Substitutions in a minibinder against a CYTH domain-containing protein

The starting design was a 67-residue minibinder whose three helices lay against a largely helical patch of its target, a CYTH domain-containing protein. All structures and outcomes described here were computed, and none was measured.

Target sequence: MSHLNVEFKARCHNLGQIRDILTIAYNANFHGLDHQIDTYFKPPNGRLKLREGNVENNLIYYERENKQGPKQSLVTLFDTQSANVRDLKEILTKSIGVLAVVDKIREIYFVDNVKFHLDQVKSLGNFVEVEALDKKGDIGREFLIRQCADFLKEFQIQEKDLISISYSNMLLELSKK

Starting binder sequence: SLEEELRRLWREYSEVSERIEELGYRDDPELNRRQREIVREYHRYRRRLAEELPGLSPIEIFRRVTR

Computed backbone of the complex, before any changes:
Amino acid sequence: MSHLNVEFKARCHNLGQIRDILTIAYNANFHGLDHQIDTYFKPPNGRLKLREGNVENNLIYYERENKQGPKQSLVTLFDTQSANVRDLKEILTKSIGVLAVVDKIREIYFVDNVKFHLDQVKSLGNFVEVEALDKKGDIGREFLIRQCADFLKEFQIQEKDLISISYSNMLLELSKK
Amino acid sequence: SLEEELRRLWREYSEVSERIEELGYRDDPELNRRQREIVREYHRYRRRLAEELPGLSPIEIFRRVTR
Repeated sequence: MSHLNVEFKARCHNLGQIRDILTIAYNANFHGLDHQIDTYFKPPNGRLKLREGNVENNLIYYERENKQGPKQSLVTLFDTQSANVRDLKEILTKSIGVLAVVDKIREIYFVDNVKFHLDQVKSLGNFVEVEALDKKGDIGREFLIRQCADFLKEFQIQEKDLISISYSNMLLELSKK
Repeated sequence: SLEEELRRLWREYSEVSERIEELGYRDDPELNRRQREIVREYHRYRRRLAEELPGLSPIEIFRRVTR
């Protein structure tokens, strides 16, 4: 069963304005404020990160499937709410190494099927992410695309602010200087 | 009018929200409660206005009352 997701990420010069639109215009559901430290490791296959947060805590593995329809991602989550994350982090750090650490403050909102992240990312600045989700398969791709386009317009996001790469990649690019 | 009430609630919301932002990550239960009350009242009046003017979306009403 496939889930349809349409999303965008953009630099944001005024998170307060977006927060006001979400809160007042849309009566968005505030899900939480999460200080997330994402440690990315260097596994031989796929991508592996440890998320240490006050809302989300997981060891996350994901990879792209080429032989099944090349753009699908397989995601495996291991709940790390247990107390001994320090030892896990040390084991992974020593055994496979750290690629990057992303330190961010994330506000999480929902308006129906649409998830919003208002992110303050250390060393990178502020960003908004919008993800239109079709978990039940009863919404459809064209509607999800329209939802994202509408929010892009309402948040007054310019094409020059759209971001196609991950925060970890942005940090790696920044360190090359 | 309903629009005048929405404009008043927007101003109150803005004042409370500014105070909350000044706290950063510190929690103030009374300010948070006040903000939620204002938002609840705003949407009560907004729904009544939408019944009178069924062609206006929530974002269009927001744009009218925040100008």

Binder residues Trp10, Tyr13, Tyr42, His43 and Phe62 surrounded target Ile24. Nearby, binder Ile59 rested against target Tyr26 and Glu154, and binder Glu21 formed a salt bridge with target Arg19. Each variant carried substitutions in the best binder so far, called the reference.

Changing isoleucine 59 to glutamine was predicted to be very harmful. The model could no longer place the binder reliably, suggesting that a polar amide was a poor replacement for the helix 3 hydrocarbon against target Tyr26 and Glu154.

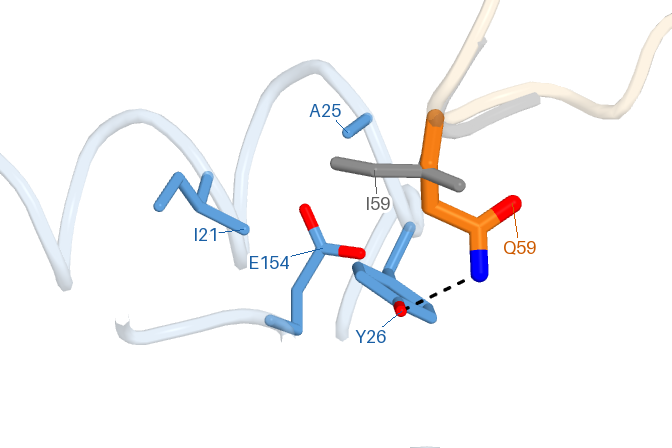
Isoleucine 59 (gray) to glutamine (orange), with target Ile21, Ala25, Tyr26 and Glu154 in blue. Dashes in these pictures mark polar contacts in a single prediction; only those that persist from model to model count as bonds in the text.

A variant combining tryptophan 10 to aspartate with tyrosine 13 to phenylalanine scored far below the reference. No dependable complex emerged. Both original helix 1 rings had covered target Ile24, and Tyr13 had hydrogen-bonded to target Asp20. Lost nonpolar surface, a new negative charge near that aspartate or the missing hydroxyl could each have contributed.

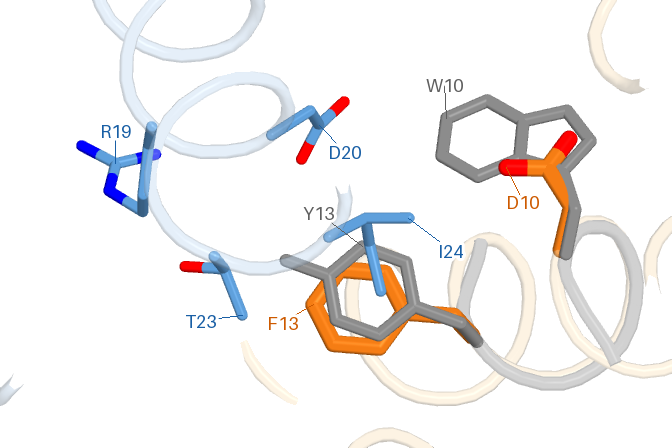
Tryptophan 10 to aspartate and tyrosine 13 to phenylalanine, overlaid on the reference pose beside target Asp20, Thr23 and Ile24.

Together, glutamate 21 to arginine, arginine 47 to lysine and proline 58 to tyrosine underperformed badly in silico. The binder's position became uncertain. The salt bridge to target Arg19 was no longer possible, and a bulky ring replaced a proline that had grazed target Ala25, while Arg47 had lacked a stable contact. No single cause could be assigned.

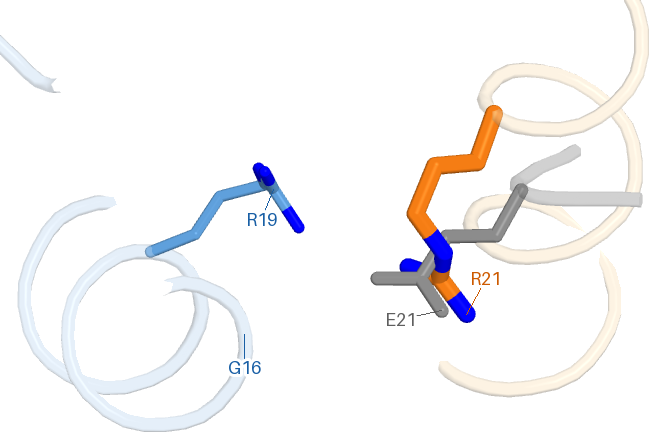
Glutamate 21 to arginine, with target Gly16 and Arg19.

Glutamate 21 to phenylalanine, tyrosine 42 to leucine and proline 58 to threonine were jointly expected to hurt. This variant also lacked a well-defined placement. Removing the helix 2 ring from target Ile24 was one plausible cause, although the other substitutions could not be excluded.

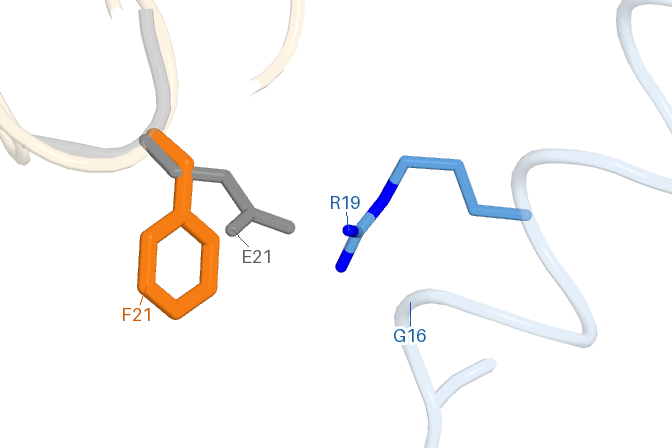
Glutamate 21 to phenylalanine, overlaid on the reference pose near target Gly16 and Arg19.

With arginine 46 to glutamine and proline 58 to lysine, the design was more likely to bind, by the model, and became the reference. Neither original residue had engaged the target much. Gln46 in helix 2 now hydrogen-bonded to the backbone of target Ala25, and Lys58 in helix 3 lay against target Tyr26, whose ring could suit lysine's long hydrocarbon stem. Binder Ile59 also reached target Ile21, and binder Arg63 bonded to target Gln156, although binder Val39 left target Thr23.

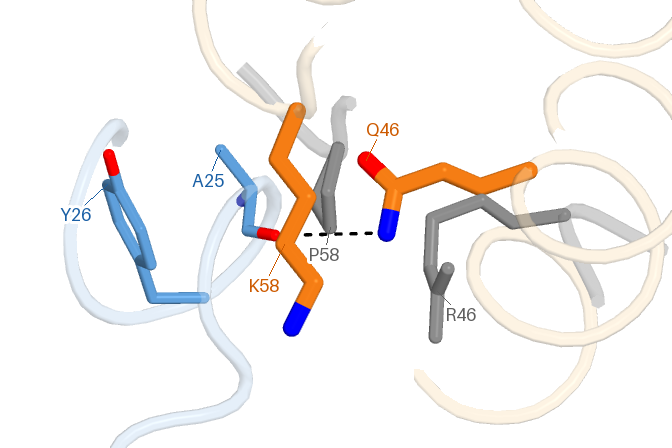
Arginine 46 to glutamine and proline 58 to lysine, with target Ala25 and Tyr26.

The substitution of arginine 63 to leucine scored far below this reference. From helix 3, Arg63 had hydrogen-bonded to target Gln156 and the backbone of target Glu154. Leucine's shorter, nonpolar side chain could make neither bond, which may explain why no reliable complex was found.

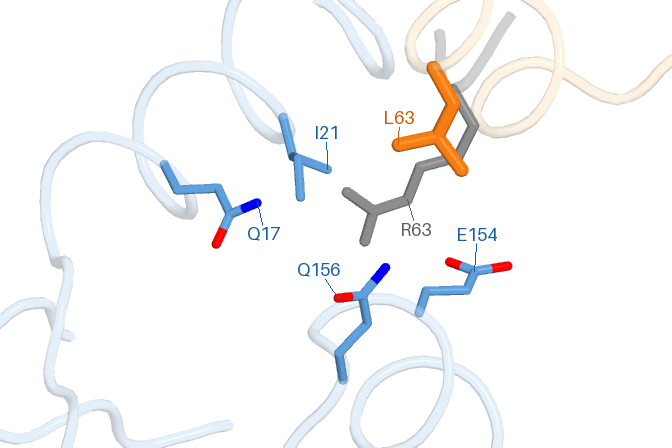
Arginine 63 to leucine, with target Glu154 and Gln156.

A variant carrying glutamate 21 to arginine, tyrosine 25 to proline and phenylalanine 62 to tyrosine outperformed the reference in silico, and all three were kept. The contacts did not explain the gain. Glu21 had already lost its salt bridge, and Arg21 brought a like charge close to target Arg19. In the binder loop, Pro25 gave up the tyrosine's hydrogen bond to that same target residue. Tyr62 still covered target Ile21, Ile24 and Ala25 but not Asp20, and binder His43 lost its bond to the backbone of target Ile24.

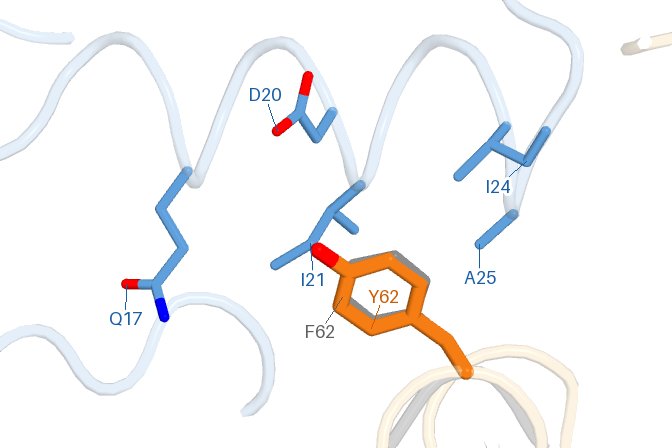
Phenylalanine 62 to tyrosine, with target Asp20, Ile21, Ile24 and Ala25.

Changing arginine 63 to phenylalanine was predicted to be harmful. The ring still touched target Gln156, but the hydrogen bonds to target Glu154 and Gln156 disappeared. Packing alone thus seemed insufficient at this position.

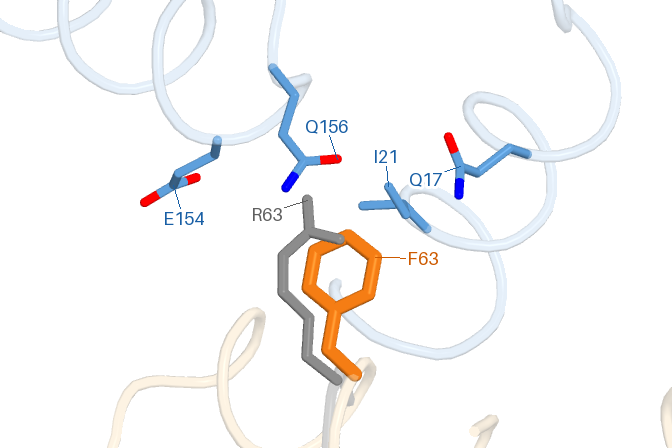
Arginine 63 to phenylalanine, with target Glu154 and Gln156.

Tyrosine 42 to phenylalanine underperformed in silico. Either ring sat against target Ile24, so the hydroxyl appeared to matter for a reason that the contacts did not reveal.

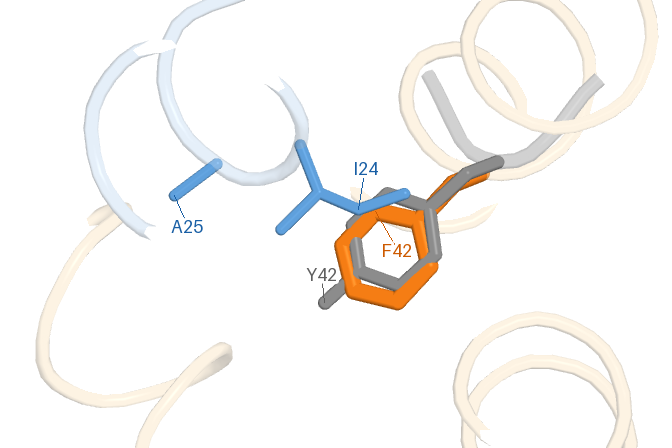
Tyrosine 42 to phenylalanine, with target Ile24 and Ala25.

Combining glutamine 46 to phenylalanine, lysine 58 to serine and isoleucine 59 to valine made binding much less likely, by the model. The binder had no convincing position on the target. Phenylalanine could not reproduce the hydrogen bond to target Ala25, and the two shorter side chains probably offered less surface to target Tyr26, Ile21 and Glu154, but these effects were not separable.

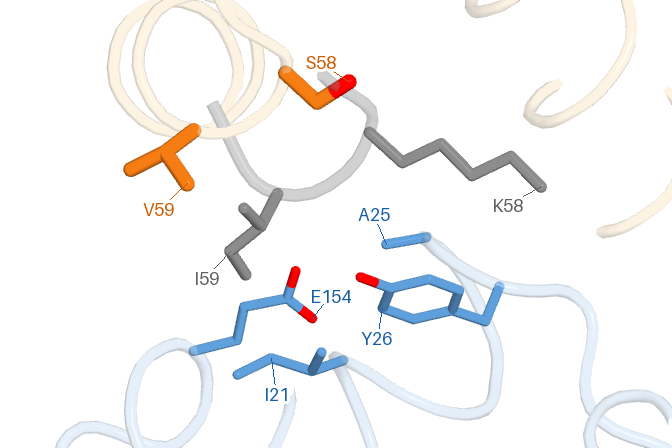
Lysine 58 to serine and isoleucine 59 to valine, overlaid on the reference pose beside target Ile21, Tyr26 and Glu154.

Histidine 43 to glutamine was expected to help and was carried forward. Whereas the helix 2 histidine no longer held any persistent contact, Gln43 hydrogen-bonded to the backbone of target Ile24 and Ala25 and leaned on target Asn27. Its flexible amide presumably reached main-chain groups more readily than the rigid ring had.

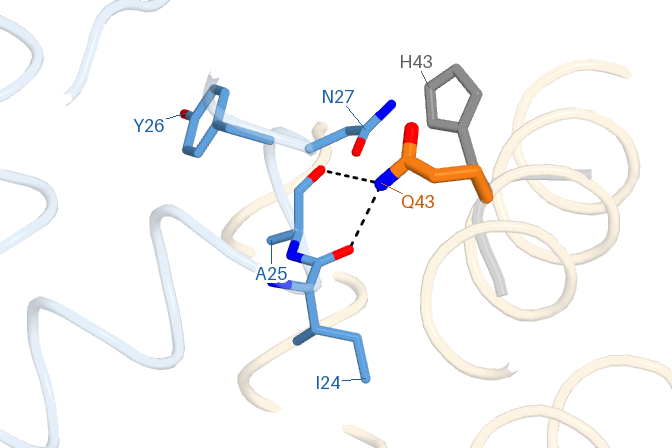
Histidine 43 to glutamine, with target Ile24, Ala25, Tyr26 and Asn27.

The pairing of tryptophan 10 to phenylalanine with tyrosine 62 to phenylalanine scored about level with the reference, which was retained. Phe10 preserved the contacts with target Asp20 and Ile24, while Phe62 kept those of the tyrosine and added target Asp20. Both sites appeared to accept an alternative aromatic ring.

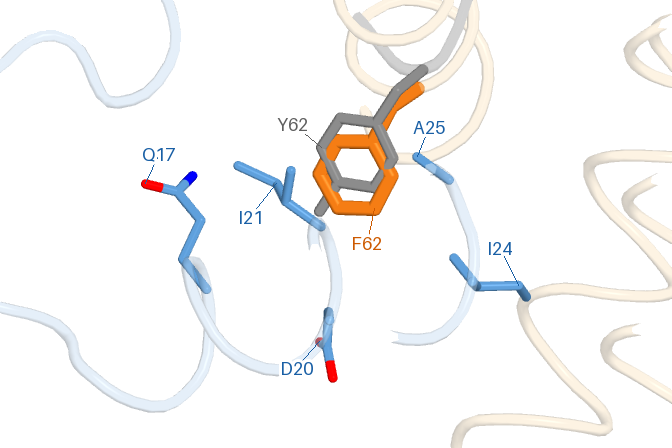
Tyrosine 62 to phenylalanine, with target Asp20, Ile21, Ile24 and Ala25.

Glutamine 35 to tyrosine, made alongside arginine 67 to glutamine, scored below the reference. Tyr35 in helix 2 gained a contact with target Thr23, but binder Val39, which by then lay against target Thr23 and Ile24, lost both. The ring may have displaced more useful packing. Terminal position 67 had no lasting contact in either form, though an indirect effect remained possible.

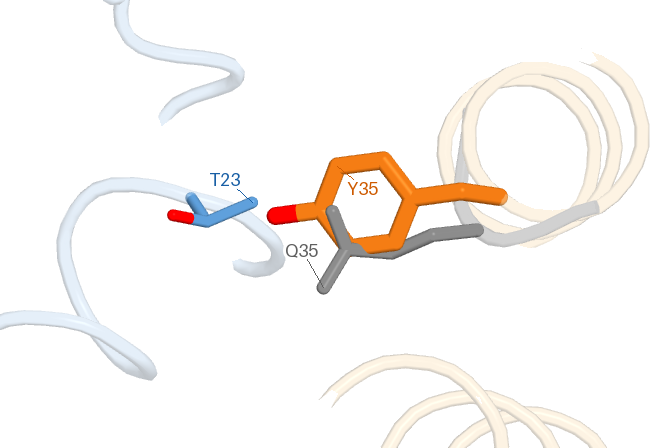
Glutamine 35 to tyrosine, with target Thr23.

A variant with tyrosine 42 to phenylalanine and arginine 63 to histidine underperformed severely in silico. Phe42 stayed on target Ile24, and His63 kept the backbone bond to target Glu154 but touched target Gln156 without bonding to it. Binder Gln46 also lost its bond to target Ala25. These losses probably added to the cost already seen for Phe42 alone.

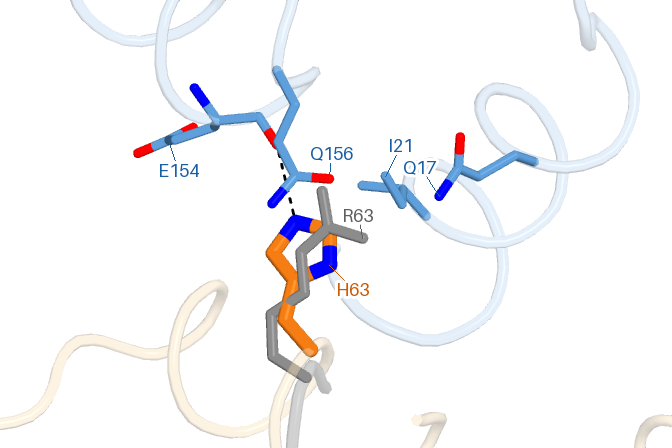
Arginine 63 to histidine, with target Glu154 and Gln156.

Tryptophan 10 to phenylalanine, arginine 36 to lysine and glutamate 60 to aspartate were together predicted to be harmless, but were not adopted. Phe10 held target Ile24 and released target Asp20, which binder Tyr62 picked up. The other substitutions conserved charge at positions without stable target contacts.

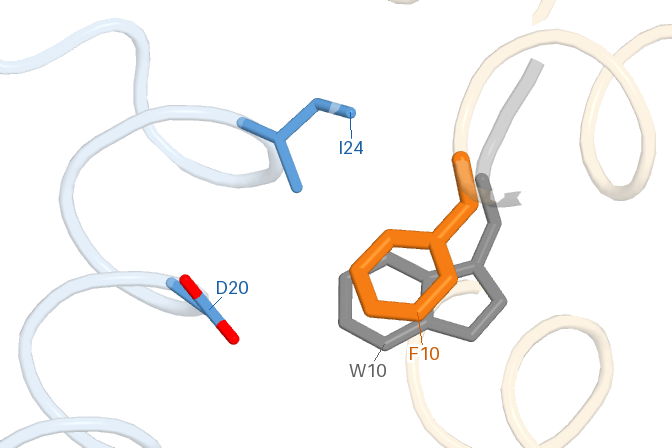
Tryptophan 10 to phenylalanine, with target Asp20 and Ile24.

Changing valine 39 to isoleucine made little predicted difference, and the reference stood. Valine had touched target Thr23, Ile24 and Asn27, whereas isoleucine met only the first, suggesting some latitude in how a branched nonpolar residue sat here.

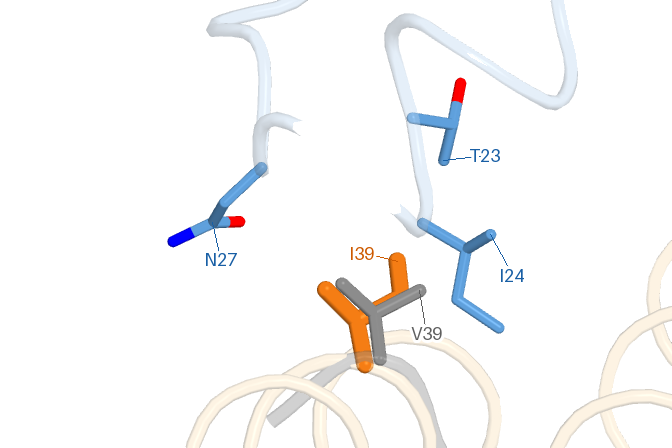
Valine 39 to isoleucine, with target Thr23, Ile24 and Asn27.

Tryptophan 10 to valine together with glutamine 43 to tyrosine was expected to hurt greatly. The model found no trustworthy arrangement of the pair. Valine probably covered target Asp20 and Ile24 poorly, and tyrosine lacked the amide that had bonded to the target backbone, so either could have been responsible.

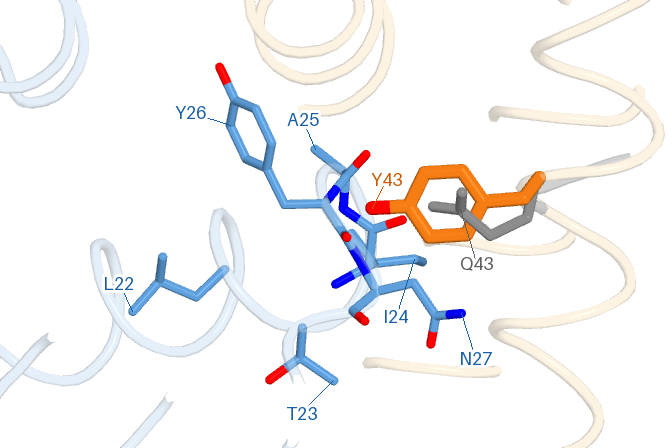
Glutamine 43 to tyrosine, overlaid on the reference pose beside target Ile24, Ala25 and Asn27.

The best design overall was the variant that introduced Gln43, which also carried Arg21, Pro25, Gln46, Lys58 and Tyr62. It scored far above the starting design, and its interface was predicted with confidence.

Final binder sequence: SLEEELRRLWREYSEVSERIRELGPRDDPELNRRQREIVREYQRYQRRLAEELPGLSKIEIYRRVTR

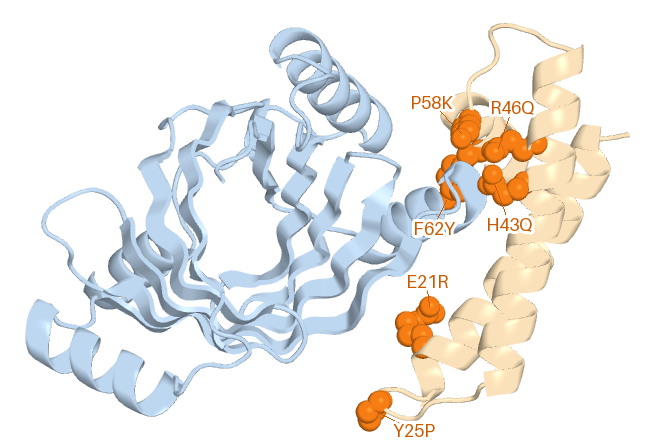
The final complex, with the target in pale blue, the binder in pale orange and side chains differing from the start as orange spheres.

Overall, the predictions favored aromatic rings at binder positions 10, 13, 42 and 62 around target Ile24, with Tyr13 bonded to target Asp20. Phenylalanine was tolerated at 10 and 62, but tyrosine was preferred at 42. Further packing came from valine or isoleucine at 39 against target Thr23, Lys58 against target Tyr26, and Ile59 against target Ile21 and Glu154. The favored polar residues were glutamines at 43 and 46, bonding to the target backbone at Ile24 and Ala25, and arginine at 63, bonding to target Glu154 and Gln156. The predictions argued against glutamine at 59 and against leucine, phenylalanine or probably histidine at 63. With less certainty, because they appeared only in combinations, nonaromatic residues at 10 and large rings at 35, 43 or 46 were also disfavored.